User: A tryptophan sits between two acidic residues in a loop of this target, a carrier domain-containing protein from Holophagaceae. How does a nanobody fit around it?

Target: MDVFYQKLREILECEDVRRDSDIGDFENWDSLGVLTILAMIDSEYKVALSSEEFLTVRRVGDLEDLLRAKLGR

Starting nanobody: QVQLQESGGGLVQAGGSLRLSCAASGTFFGIYHLGWYRQAPGKQREWVAGITSDGDTRYADFVKGRFTISRDNAKNTVFLQMNSLKPEDTAVYYCNRIRRRTGEPLGPWGKGTQVTVSS

Modelled complex:
């Protein structure tokens, strides 16, 4: 999952992106940023997350767990 | 890119009450931590209160006991109930996204809503 975090750091413009990071603290976690994250996940992993699933995310690790579940890992 | 719009300000006598509203556009309101700031003429903008995405609240020392911050995620709105108002509370009040732990503002400032407390 190192690529996942590397891409998130680029999108969020933040070096401190960890599994326990609170998504509400990221300036770029907004409509455009979320669309960019979803596009990155689709591009890198061929996974499409629904808006409903994405809205359950509170920490970065929640998003990682959703991705792993979709990948069967 | 979230837009926040403040409302509910007005003129009130000392000892009175006002309820401010902060309406947000967008679908991600429920993940945001939100707060109120104020700026009196000739003074620096100062933090008033904050509320986390899961409902935990914090207040500046000068506000303790008089103001209550709350949120309604179904309506994408944050409120500031202001009681026992004093003339020193006269200011333009702003809402913003904030960092959970520090209250640091994360987004652009709106126009705010004027609160004027007469003696």
């Amino acid at each position: 999952m190192d690529v996942f975090y590397q891409k998130l750091r680029e999108i969020l413009e933040c070096e401190d992106v960890r599994r326990d990071s609170d998504i509400g603290d990221f300036e770029n976690w907004d409509s455009l940023g979320v669309l960019t994250i979803l596009a990155m996940i689709d591009s890198e992993y061929k996974v499409a997350l629904s808006s409903e699933e994405f809205l359950t995310v509170r920490r970065v690790g929640d998003l990682e767990d959703l991705l792993r579940a979709k990948l069967g890992r | 890119q979230v837009q926040l719009q403040e409302s509910g300000g007005g003129l009130v006598q000392a000892g009175g009450s006002l309820r401010l509203s902060c309406a947000a556009s967008g679908t991600f309101f429920g993940i945001y931590h939100l707060g109120w700031y104020r700026q009196a003429p000739g003074k620096q903008r100062e933090w008033v209160a904050g509320i986390t995405s899961d409902g935990d609240t914090r207040y500046a020392d000068f506000v303790k006991g008089r103001f209550t911050i709350s949120r309604d995620n179904a309506k994408n709105t944050v409120f500031l109930q202001m009681n026992s108002l004093k003339p020193e509370d006269t200011a333009v009040y702003y809402c913003n996204r904030i960092r959970r732990r520090t209250g640091e503002p994360l987004g652009p400032w709106g126009k705010g809503t004027q609160v004027t407390v007469s003696s």

Advisor: That is W29, with each chain numbered sequentially rather than by an antibody scheme. The nanobody's CDR1 meets it and the helical patch around target S31 and V34, while CDR3 lies along the acidic stretch from target D22 to E27. All structures and effects here are computed, with no experimental confirmation.

User: What does the nanobody mutation R100F, in CDR3, do to the predicted strength of the complex?

Advisor: It strengthens it, and becomes the working design. Phenylalanine gives up the salt bridge to target D22 but keeps the backbone hydrogen bond to D25. CDR1 also shifts, with binder T27 bonding to target S31 and binder F28 reaching target L35, so the benefit may not be local.

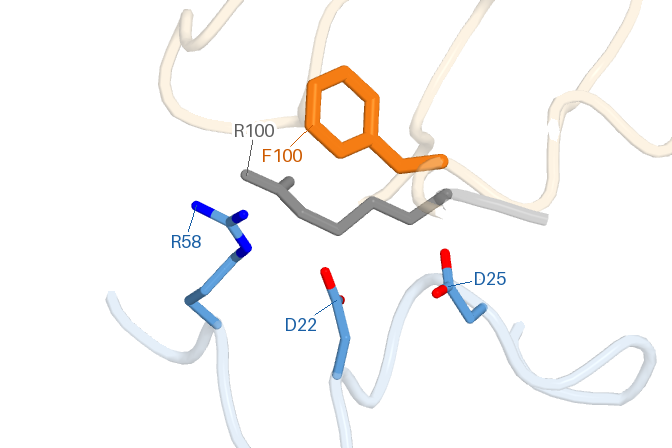
R100F near target D22, D25 and R58, with the old side chain gray, the new one orange and target residues blue. Throughout, dashed lines are the polar contacts of just the one model drawn; only those that persist from model to model count as bonds in the text.

User: Does L106P, also in CDR3, leave the predicted affinity intact?

Advisor: No, it drops sharply. Leucine only grazes target G24, D25 and E27, yet with proline there is no reliable pose. Proline restricts the backbone and lacks an amide hydrogen, so it may distort the loop.

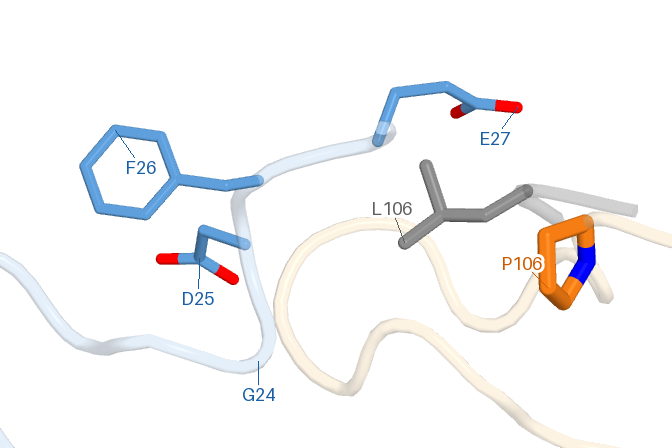
L106P beside target G24, D25, F26 and E27.

User: Would swapping the working design for the F28W variant improve predicted binding?

Advisor: Yes, and it is carried forward. This CDR1 ring still rests on target S31 and V34 but trades L35 for F54. The broader indole probably covers the hydrophobic patch better. Binder R101 also gains a backbone bond to target D25, though T27 and Y32 lose their bonds to target S31.

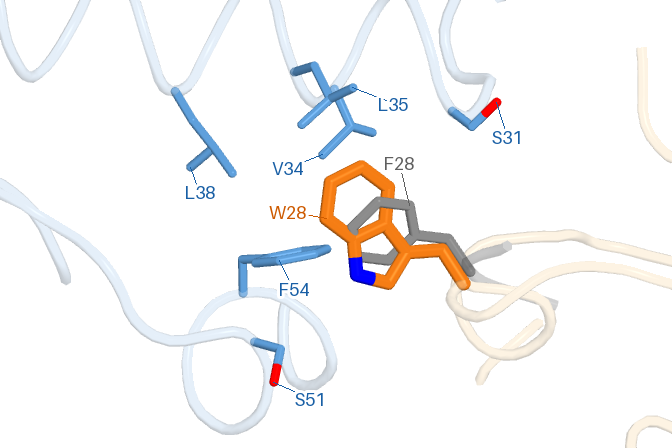
F28W among target S31, V34, L35 and F54.

User: Is W28L predicted to be better, worse or the same?

Advisor: Much worse. Leucine keeps target V34 and touches D30, but loses S31 and F54, while binder I31 loses its backbone bond to target W29. A smaller hydrophobic side chain seems unable to span the patch.

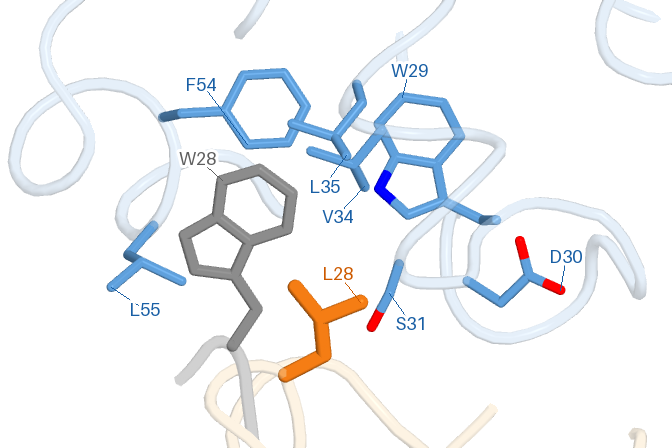
W28L near target D30, S31, V34 and F54.

User: What does R101Y in CDR3 do to the modelled complex?

Advisor: It weakens it. Tyrosine hydrogen-bonds to target D22, R58 and R59 and lies against D22, but the backbone bond to D25 disappears. Holding D25 may matter more than these new partners.

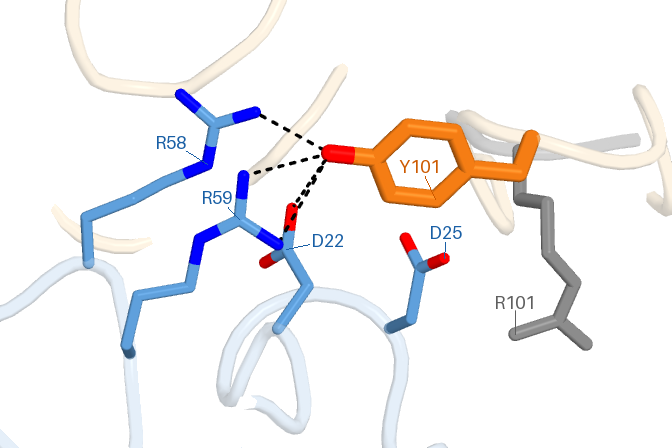
R101Y with target D22, D25, R58 and R59.

User: Is the expected affinity preserved with D56Y in CDR2?

Advisor: No, it falls. Aspartate forms a salt bridge with target R58, whereas tyrosine finds no lasting contact, apparently leaving that loss uncompensated.

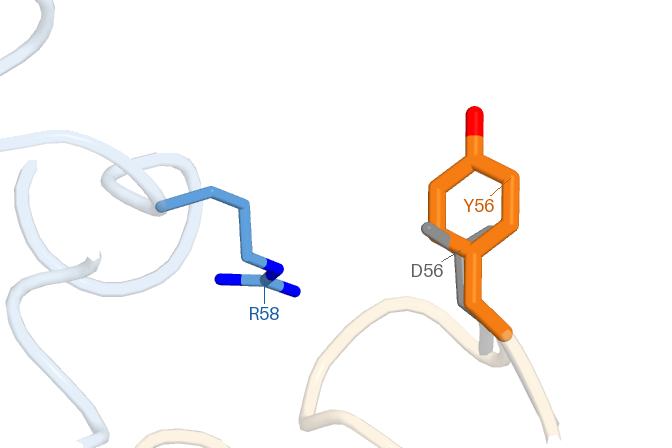
D56Y beside target R58.

User: Would moving to F100Y improve predicted binding?

Advisor: No, it is a major setback. Phenylalanine bonds to target D25 through its backbone, while the tyrosine variant has no dependable pose. The contacts do not explain why one added hydroxyl costs so much.

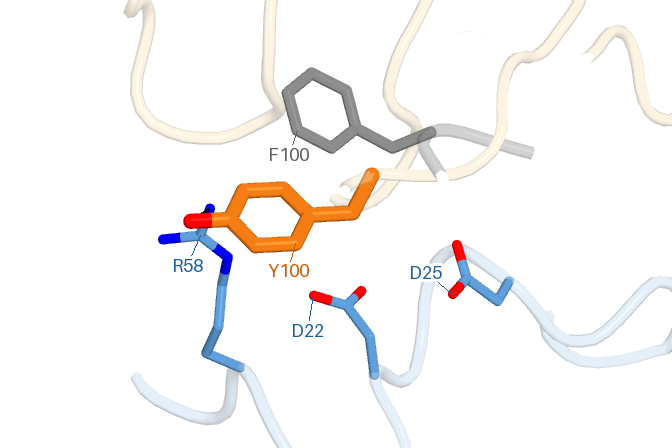
F100Y near target D22, D25 and R58.

User: How is D54Y together with R101S predicted to compare with the working design?

Advisor: Better, so both are kept. In CDR2, Y54 still lies against target R58 and hydrogen-bonds to D22, although the salt bridges from binder positions 54 and 56 to R58 are gone. S101 keeps the backbone bond to target D25 and adds another through its hydroxyl. Neutral donors plausibly suit these aspartates, but neither mutation can be credited alone.

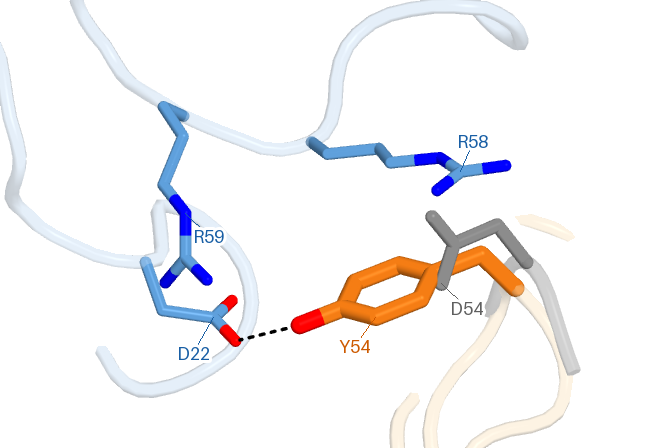
D54Y near target D22, R58 and R59.

User: What do W28Y and H33Q, both in CDR1, do to the predicted strength?

Advisor: They weaken it greatly. Y28 keeps target S31 but exchanges V34, S51 and L55 for L35 and F54. Q33 bonds to target G24 and D25 but loses histidine's hold on D22. Binder S101 also loses its backbone bond to D25. Either mutation could be responsible.

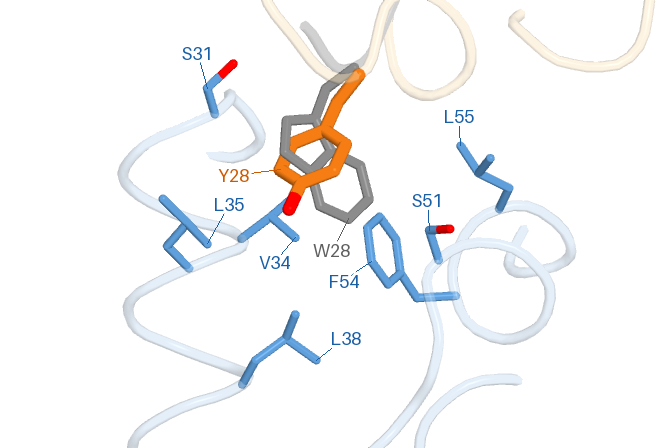
W28Y among target S31, V34, L35, S51, F54 and L55.

User: Does the modelled affinity survive Y32F in CDR1?

Advisor: No, it declines. The ring still rests on target D30, but without the hydroxyl it cannot bond to the backbone of S31. That polar tip likely helps position it.

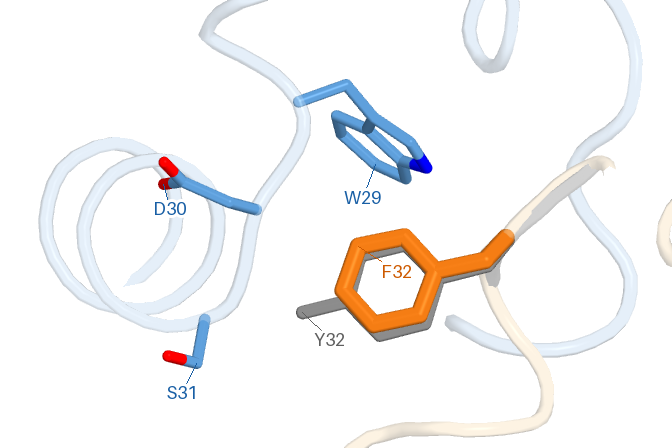
Y32F beside target W29, D30 and S31.

User: Would the L106K variant be a predicted improvement?

Advisor: No, a setback. Leucine now rests against target E27, whereas lysine bonds to the backbone of G24 and F26. Binder R99 gains a salt bridge to target E27, but binder R97 loses its bonds to the backbone of E27 and W29. Lysine may be competing with R97 for this loop.

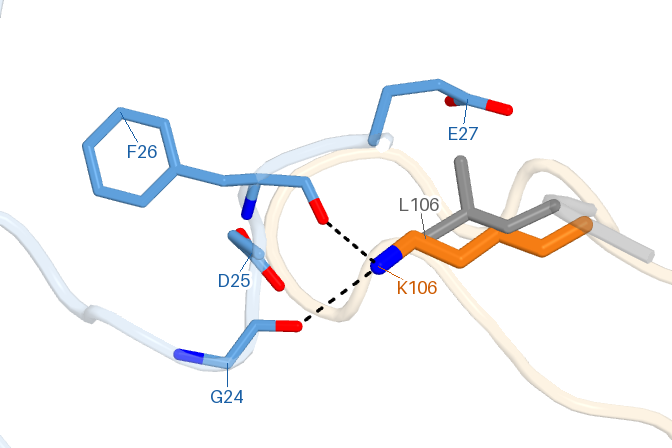
L106K along target G24, D25, F26 and E27.

User: Is restoring two starting residues, with Y54D and F100R, expected to be better, worse or the same?

Advisor: Far worse. D54 regains its salt bridge to target R58 but drops the hydrogen bond to D22. R100 pairs with target D22 yet sits near the positive R59, and binder I31 and Y32 lose their bonds to target W29 and S31. The restored salt bridges apparently fail to offset this, though the pair leaves each mutation's share unclear.

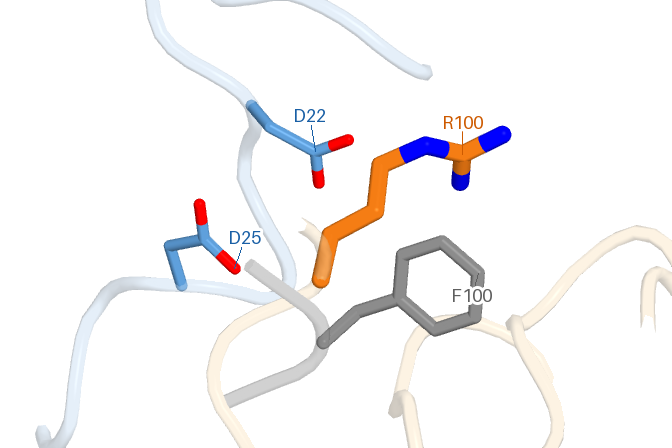
F100R beside target D22 and D25.

User: What does I98V in CDR3 do to the computed strength?

Advisor: Nothing notable, and the working design keeps isoleucine. Both side chains merely brush target G24 and D25, so one methyl group probably matters little.

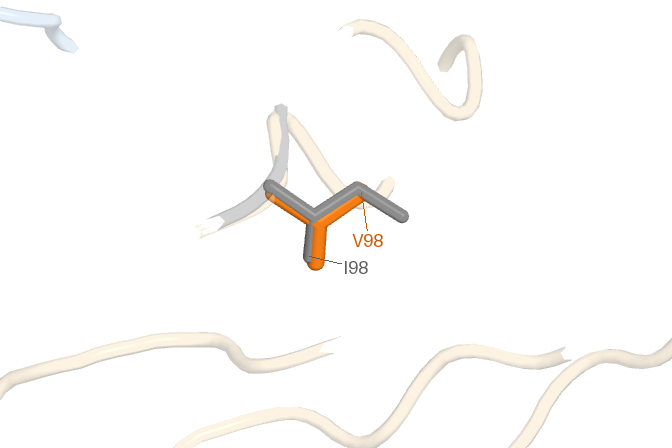
I98V, with no target residue close enough to be drawn.

User: Does S101F leave the predicted affinity intact?

Advisor: No, it falls steeply. Phenylalanine leans on target D22 and forfeits both of serine's bonds to D25. As with tyrosine earlier, a ring here seems to draw the backbone away from D25.

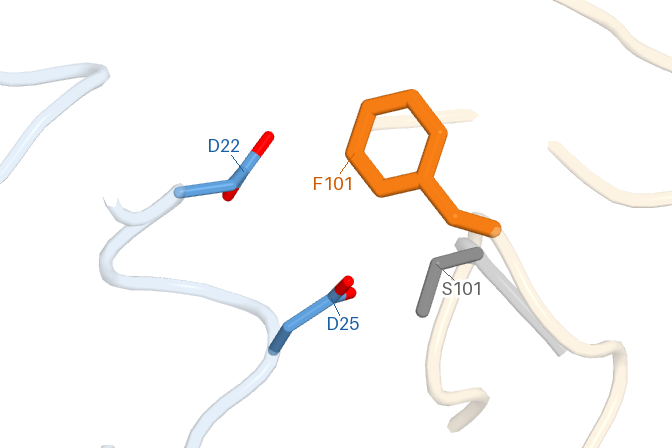
S101F near target D22 and D25.

User: Would F100R on its own improve modelled binding?

Advisor: No, it is a large setback even with Y54 retained. Arginine keeps the backbone bond to target D25 and bridges to D22, but again approaches R59. Binder I31 again loses its bond to target W29 and its contact with D30. Charge repulsion and a shifted CDR1 may outweigh the salt bridge.

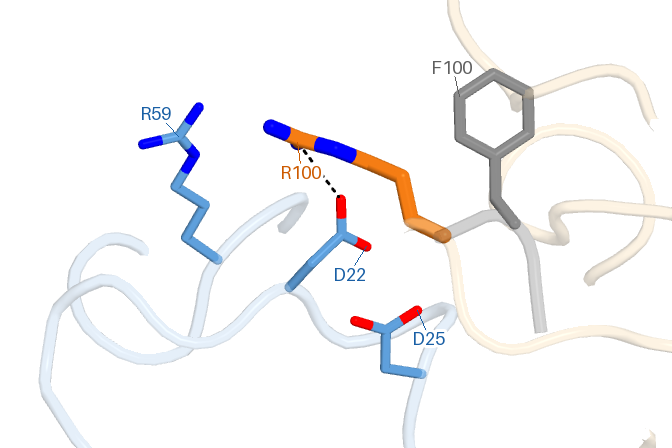
F100R with target D22, D25 and R59.

User: Is Y32V predicted to bind better, worse or the same?

Advisor: Worse. Valine only skims target W29, losing both the contact with D30 and the bond to S31. It appears too short to stand in for tyrosine.

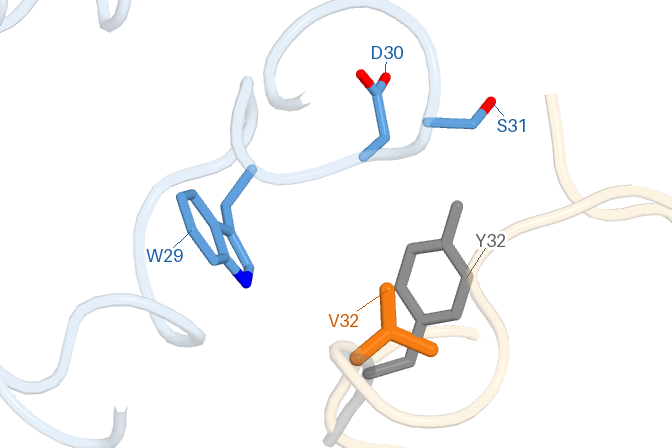
Y32V near target W29, D30 and S31.

User: What do H33Y and S101Y together do to the predicted complex?

Advisor: They weaken it markedly. Y33 reproduces histidine's contacts with target D22, G24 and D25, while Y101 rests on D22 and loses both bonds to D25. The resemblance to S101F points toward position 101, but H33Y could also contribute.

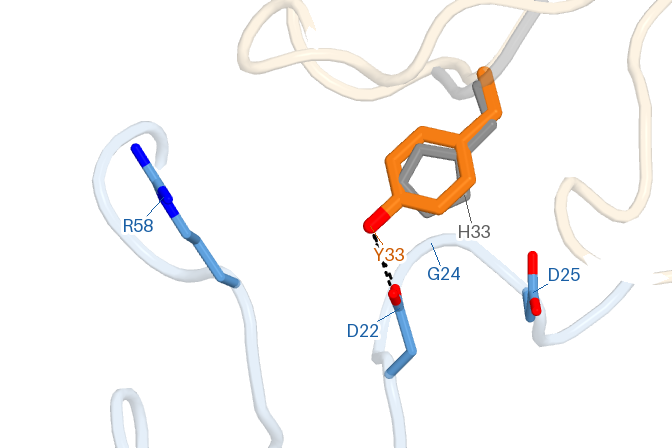
H33Y beside target D22, G24, D25 and R58.

User: Does G30M in CDR1 preserve the expected affinity?

Advisor: Yes, it is about unchanged, and glycine stays. Either residue has only marginal contact with target L55. Binder W28 trades target S51 for L35, and binder Y32 loses its bond to target S31, suggesting that this bond is not essential in every setting.

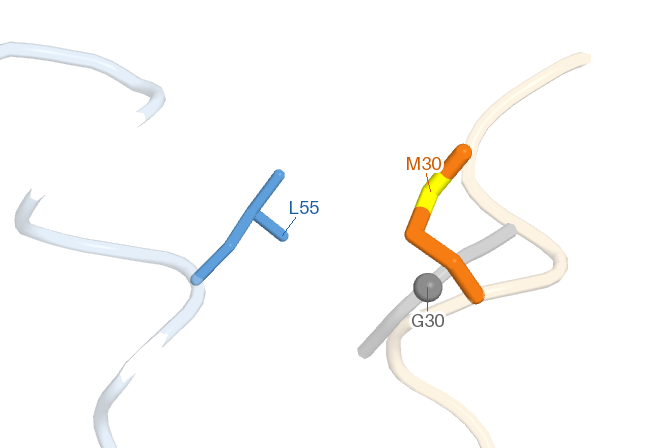
G30M beside target L55.

User: Would swapping in I31T, in CDR1, improve predicted binding?

Advisor: No, it is a severe setback. Isoleucine lies against target W29 and D30 and bonds to W29 through its backbone. Threonine still touches W29 and reaches L55, but loses D30 and bonds through its side chain instead. A smaller, polar residue probably seats the loop less well against the tryptophan.

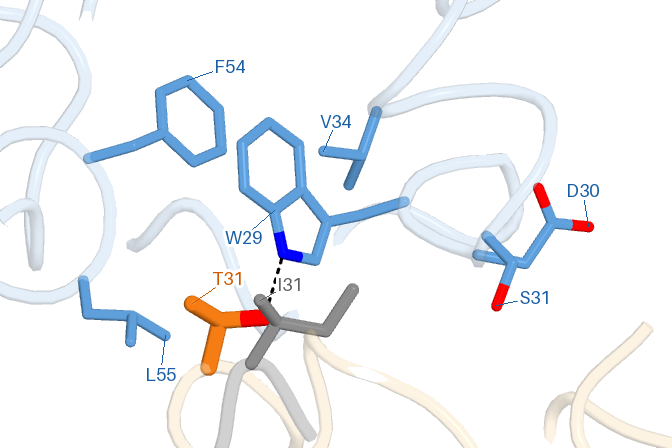
I31T among target W29, D30, V34 and L55.

User: Which design comes out best overall?

Advisor: The one carrying F28W, D54Y, F100 in place of R100, and R101S. It is predicted to bind far better than the start, with a confidently modelled interface.

Final nanobody: QVQLQESGGGLVQAGGSLRLSCAASGTWFGIYHLGWYRQAPGKQREWVAGITSYGDTRYADFVKGRFTISRDNAKNTVFLQMNSLKPEDTAVYYCNRIRFSTGEPLGPWGKGTQVTVSS

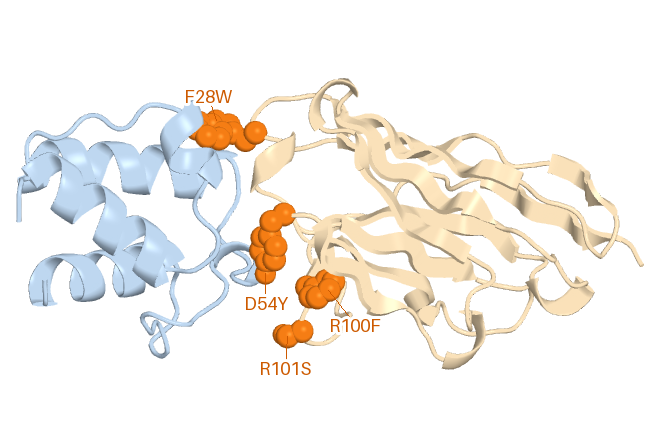
The whole final complex, with the target pale blue, the binder pale orange and the side chains that differ from the start as orange spheres.

User: What does this target want from a binder?

Advisor: In CDR1, the predictions favor tryptophan at 28 to cover the helical patch around target V34, hydrophobic isoleucine at 31 against target W29, and tyrosine at 32 over target D30.

Along the acidic loop, they favor preserving hydrogen bonds to target D25 from binder R99, F100 and S101, with phenylalanine at 100 and leucine at 106, beside the stretch of target backbone that binder R97 holds. Binder H33 and Y54 bond to target D22, though H33 is never changed alone and the gain from Y54 and S101 belongs to the pair. Binder positions 30 and 98 tolerate the mutations tried.

The predictions argue against shrinking the side chains at 28, 31 or 32, and against aromatic rings at 101, arginine or tyrosine at 100, tyrosine at 56, and proline or lysine at 106. Although the site is acidic, extra positive charge is not favored, perhaps because target R58 and R59 border it and binder R97 already serves the loop.